# Mutating a minibinder against a RiboL-PSP-HEPN domain-containing protein

Target, from Brevundimonas: MKTYAEALEPDARYRIVMTDDPVDGLRPLSFRDHYDMVADLELPAGAPDVVVRIYARALNALIYGWLDYELMVVAAGQALASLEFALKTRLGADAKKMPGLARRLGYAVDRNILSPPQKSQWGDDHQLLVHIRNEIAHGSEHVYPPNLAAIIFDRCRALICELNDLPAPNLRQR

Starting minibinder, 69 residues: MNEILARFLGKNNKELVDLAKELAEKVENGEDYKEVAEKLAKAQREFAKKNGIKSEGFDRYIDVTTFIQ

The site includes a target stretch from Arg13 to Asp20, a helical surface bearing Met37 and Asp40, and patches around Trp122, His131 and Ile151. All structures and binding outcomes here are predictions, with no experimental measurements behind them. Each step mutates the parent sequence, meaning the best binder so far.

## Step 1: Ile4→Arg, Glu56→Asp, Phe58→Lys, Arg60→His

Problem: Ile4 touches target Trp122 and His131, and Phe58 touches target Asn147 and Ile151. Glu56 lies near target Asp40, with which Arg60 forms a salt bridge. Are these four mutations an upgrade?

Solution: No, a large predicted downgrade, with no reliable binding pose. Charging two hydrophobic positions and removing the salt bridge could each contribute.

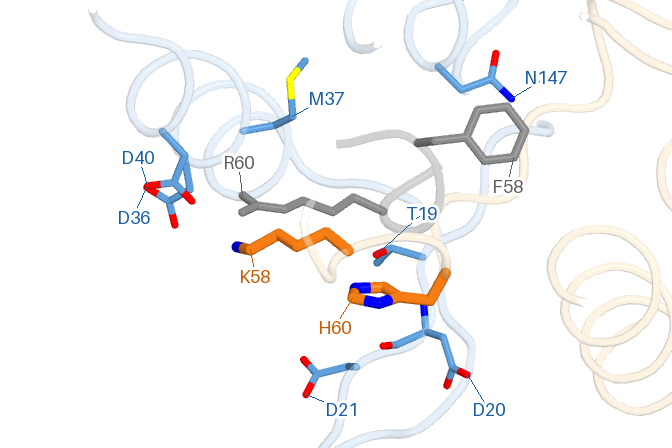
Arg60→His and Phe58→Lys overlaid on the earlier pose near target Met37, Asp40 and Asn147, with old side chains gray, new ones orange and target residues blue. Throughout, dashed lines are the polar contacts of just the one model drawn; the text goes by what most predictions agree on, which may be fewer bonds.

## Step 2: Leu9→Lys

Problem: Leu9, in helix 1, rests against target Pro145 and Leu148. With lysine swapped in, does the binder hold on any differently?

Solution: Not really; predicted binding is about the same, and the parent sequence stays. Lys9 hydrogen-bonds to target His142, perhaps offsetting the lost packing.

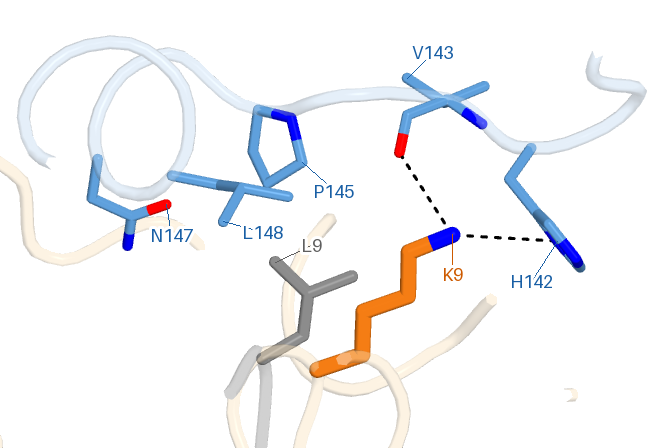
Leu9→Lys beside target His142, Pro145 and Leu148.

## Step 3: Ile62→Leu

Problem: Loop residue Ile62 touches target Met18 and Thr19, pairing backbones with the former. Does leucine give the target a stronger partner?

Solution: No, a weaker one is predicted. The backbone hydrogen bond survives but the Thr19 contact goes, suggesting that side-chain shape matters here.

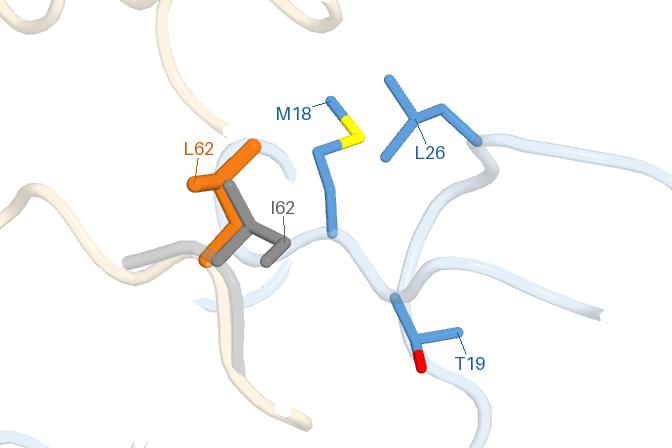
Ile62→Leu beside target Met18, Thr19 and Leu26.

## Step 4: Asp59→Thr

Problem: Asp59, in helix 4, makes no consistent target contact. Which binds more strongly, the threonine variant or the parent sequence?

Solution: The variant is predicted stronger and is carried forward. Thr59 also lacks consistent contacts, but binder Thr66 and the Phe58 backbone gain hydrogen bonds to target Asn147. The benefit may be indirect, through altered charge or helix positioning.

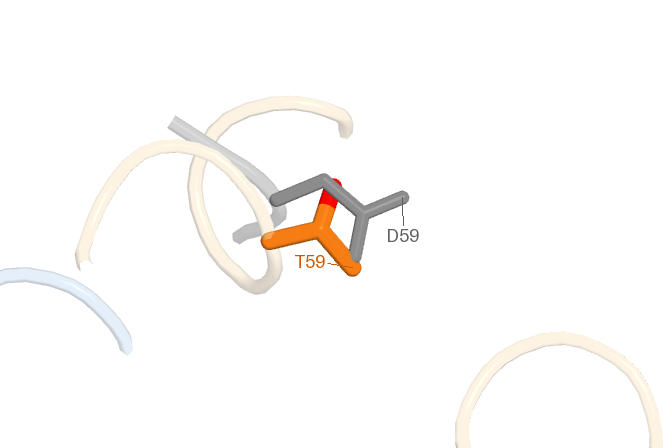
Asp59→Thr, with no target residue near enough to draw.

## Step 5: Glu56→Val

Problem: Glu56, in helix 4, has no lasting contact with the target. What would you anticipate from valine?

Solution: A large decline in predicted binding. Val56 touches target Leu171, while both new bonds to target Asn147 disappear. Valine suits helices poorly and may unsettle this segment.

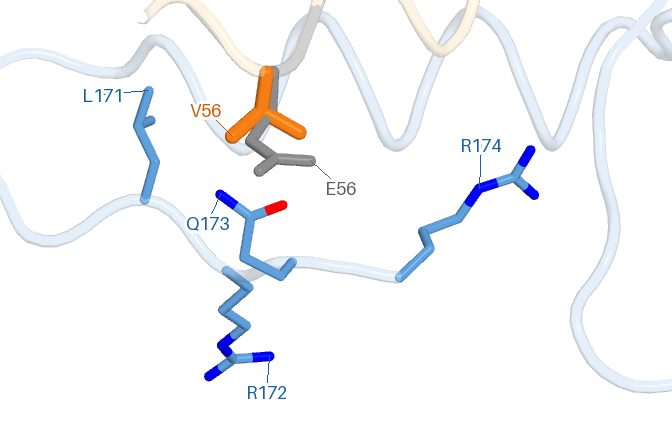
Glu56→Val beside target Leu171 and Arg174.

## Step 6: Ile62→Val

Problem: Ile62 now sits against target Met18, Thr19 and Leu26. Is valine an upgrade?

Solution: No, a predicted downgrade. Val62 keeps only its packing and backbone bond with Met18. Valine branches like isoleucine but is probably too short to cover this surface.

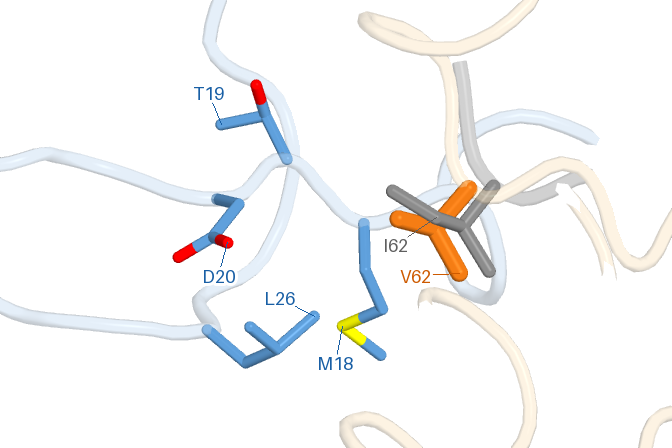
Ile62→Val beside target Met18, Thr19 and Leu26.

## Step 7: Arg60→Tyr, Ile62→Ser, Asp63→Ile, Thr66→Leu

Problem: Arg60 pairs with target Asp40, and Ile62 with target Met18. Asp63 and Thr66 hydrogen-bond to target Tyr69 and Asn147, respectively. Does swapping all four change the binder's hold?

Solution: Yes, it is predicted to lose hold badly, and its placement becomes uncertain. Removing polar pairings and hydrophobic packing together is the likely cause, though no single mutation can be blamed.

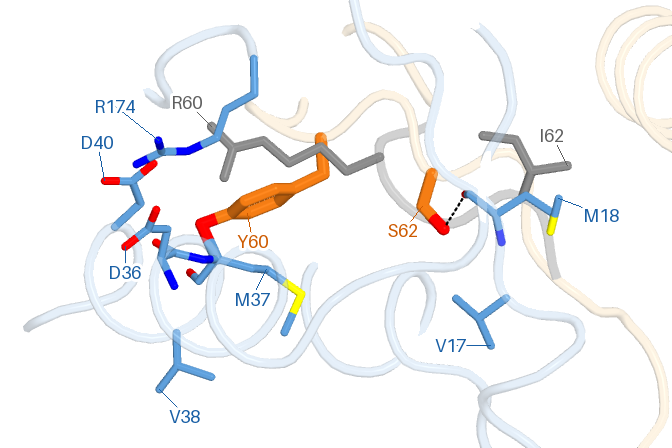
Arg60→Tyr and Ile62→Ser near target Met18, Met37 and Asp40.

## Step 8: Tyr33→Gln, Arg60→His

Problem: Tyr33, in helix 3, touches target Met18, while Arg60 lies along target Met37 and pairs with target Asp40. Do these mutations make a stronger partner?

Solution: No, a far weaker one is predicted, without a dependable pose. Histidine, shorter and mostly neutral, probably cannot sustain the salt bridge, but losing Tyr33 may also matter.

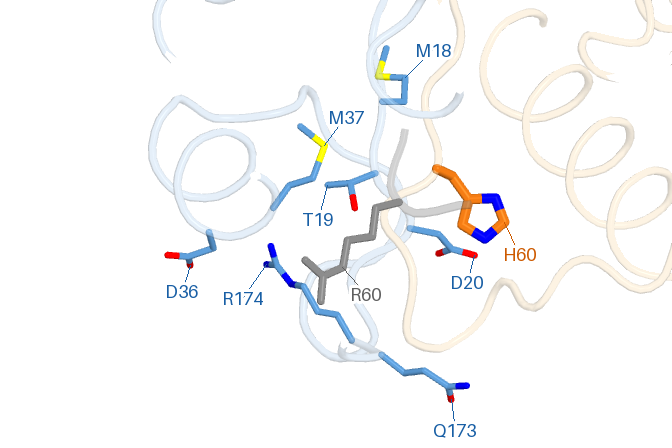
Arg60→His near target Thr19, Asp36 and Met37.

## Step 9: Gly57→Tyr

Problem: Gly57, in helix 4, only grazes target Met37, Asn147 and Ala150. Which ranks higher, tyrosine or the parent sequence?

Solution: The variant is predicted to bind more strongly and becomes the parent sequence. Tyr57 reaches target Leu41, Ala150 and Asp154. Its ring likely fills space that glycine leaves empty, and it may also steady the helix.

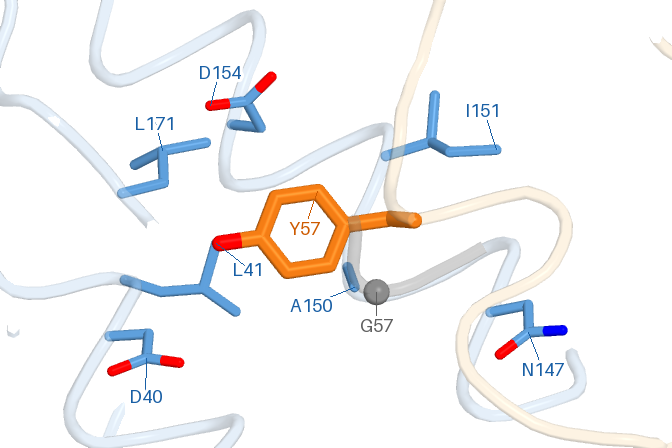
Gly57→Tyr beside target Leu41, Ala150 and Asp154.

## Step 10: Asn2→Ser, Leu23→Tyr

Problem: Asn2, near the chain's start, brushes target His131, Glu135 and His142. Leu23, in helix 2, skims target Ile16 and Met18. What would you expect from mutating both?

Solution: An improvement in predicted binding, so both are kept. Ser2 hydrogen-bonds to target His131 and, through its backbone, Glu135. Tyr23 settles against target Ile16 and Met18. Either firmer contact could explain the gain.

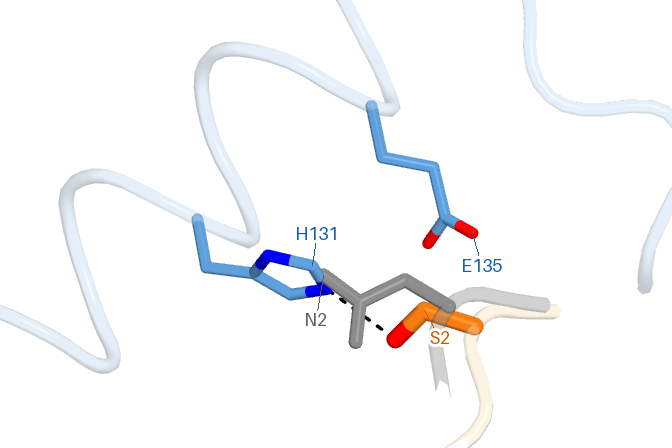
Asn2→Ser beside target His131 and Glu135.

## Step 11: Ala41→Leu, Asn51→Leu, Tyr61→His, Thr65→Ile

Problem: Ala41 touches target Leu26, Asn51 target Gln121 and Trp122, and Thr65 target Arg13 and Tyr69. Tyr61 nestles among target Val17, Leu29, Met37 and Pro146, hydrogen-bonding to His34. Is this set an upgrade?

Solution: No, a large predicted downgrade. Leu41 shifts to target Asp20, Leu51 loses its hydrogen bonds, and Ile65 adds target Ile16 and Val143. His61 reaches only target Thr19 and Leu29, making the poorly filled tyrosine pocket a plausible but unisolated cause.

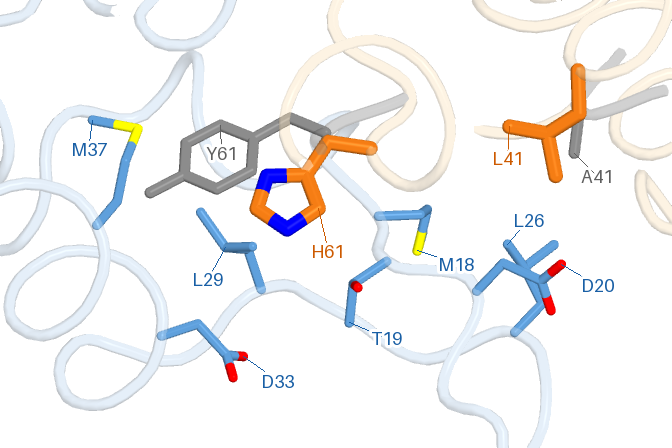
Tyr61→His and Ala41→Leu near target Thr19, Asp20, Leu26 and Leu29.

## Step 12: Asn51→Gln, Ile62→Met

Problem: The backbone of Asn51, in helix 3, bonds to target Gln121 and Trp122. Ile62 covers target Met18, Thr19 and Leu26. Does the double mutant hold on differently?

Solution: Yes, its predicted hold weakens. Gln51 scarcely reaches the target, and Met62 retains only target Met18. That resembles leucine and valine at this position, though either mutation may be responsible.

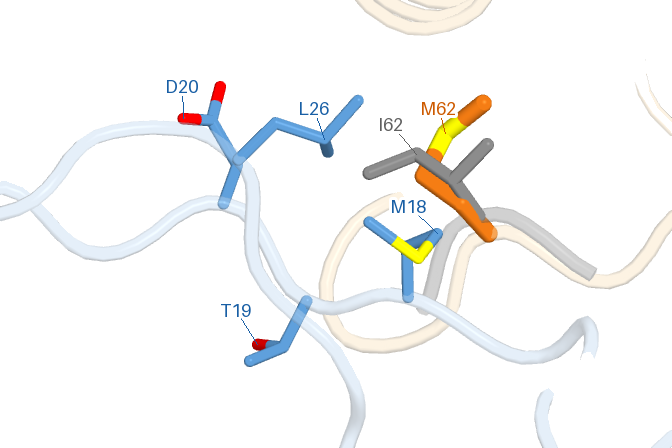
Ile62→Met beside target Met18, Thr19 and Leu26.

## Step 13: Thr65→Asn

Problem: Thr65, in helix 5, leans on target Arg13 and Tyr69. Could asparagine give the target a stronger partner?

Solution: Yes, a stronger partner is predicted, and the mutation is kept. Asn65 preserves both contacts, adds target Ile16 and hydrogen-bonds to the target's Arg13 backbone. Its amide probably reaches farther than threonine's hydroxyl.

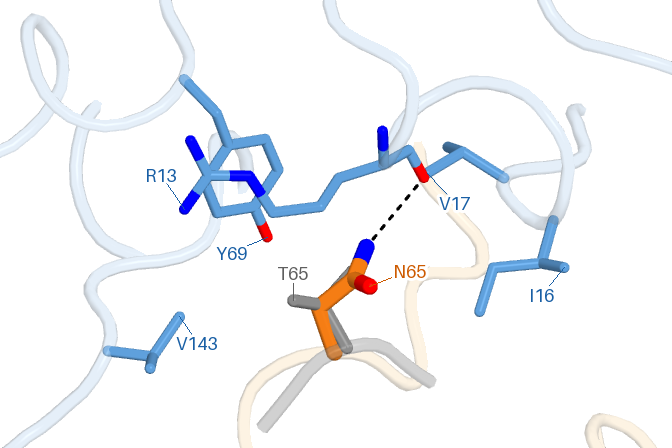
Thr65→Asn beside target Arg13, Ile16 and Tyr69.

## Step 14: Val64→Ala

Problem: Val64, also in helix 5, touches target Ile16. Which binds more strongly, the alanine variant or the parent sequence?

Solution: Neither; the predictions look equivalent, and the parent sequence stays. Ala64 adds a backbone-to-backbone hydrogen bond with Ile16, perhaps balanced by binder Ser2 and Leu5 losing target His142.

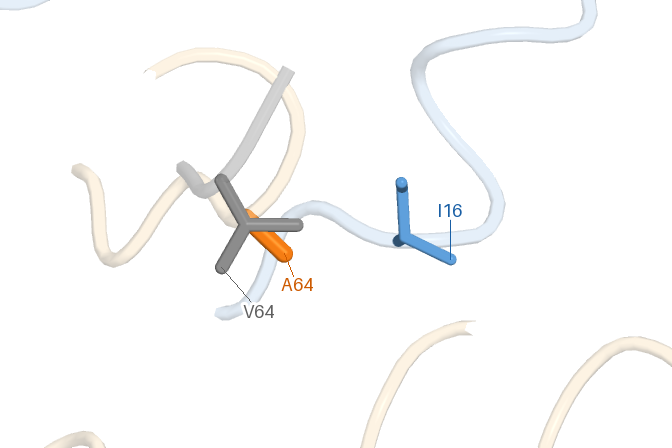
Val64→Ala beside target Ile16.

## Step 15: Ile4→Leu

Problem: Ile4, in helix 1, now contacts only target His131. What would you anticipate from leucine?

Solution: Essentially no change in predicted binding, so it is not kept. Leu4 touches target Trp122 as well, but the extra contact apparently adds little.

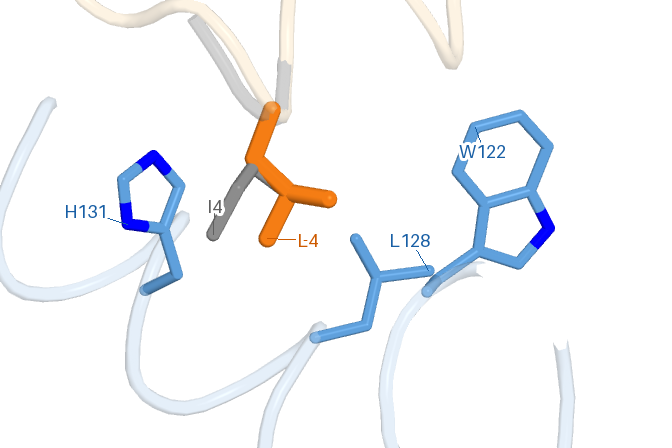
Ile4→Leu beside target Trp122, Leu128 and His131.

## Step 16: Ile4→Met, Arg7→Lys, Gln44→Ser, Val64→Ala

Problem: Ile4 meets target His131, Arg7 grazes target Trp122, Val64 touches target Ile16, and Gln44 has no regular target partner. Is this combination an upgrade?

Solution: Yes, a predicted upgrade, and all four are kept. Met4 adds target Leu128, Lys7 lies against Trp122, Ala64 pairs backbones with Ile16, and Ser44 still lacks a partner. Since Val64→Ala alone changes little, better helix 1 packing may contribute, but the credit cannot be assigned.

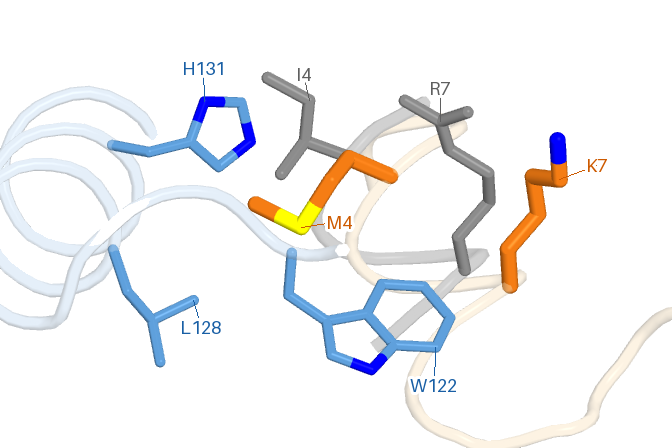
Ile4→Met and Arg7→Lys beside target Trp122, Leu128 and His131.

## What does this target want from a binder?

Step 16 gives the best design, predicted to bind far better than the start: MSEMLAKFLGKNNKELVDLAKEYAEKVENGEDYKEVAEKLAKASREFAKKNGIKSEYFTRYIDANTFIQ

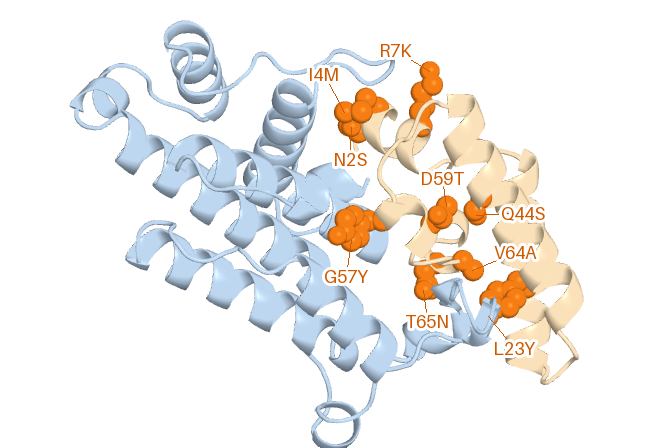
The final complex, with the target pale blue, the binder pale orange and side chains that differ from the start as orange spheres.

The predictions favor an interface centered on binder positions 57 to 65. Aromatic Tyr57 and Tyr61 cover the surface around target Met37, Phe58 meets target Ile151, and positively charged Arg60 pairs with target Asp40. Isoleucine is preferred at 62, and the backbones of 62 and 64 bond to target Met18 and Ile16. Short polar Asp63 and Asn65 hydrogen-bond to target Tyr69 and the Arg13 backbone, while threonine outperforms aspartate at 59 without steady contact.

Around this center, the favored design sets hydrophobic Met4 and Phe8 against target Leu128 and Trp122, and Tyr23 against target Ile16 and Met18. Positions 4, 9 and 64 tolerate some variation.

The predictions disfavor valine at 56 and leucine or valine at 62. Replacing Phe58, Arg60, Tyr61 or Asp63 also looks risky, although that evidence comes only from combined mutations.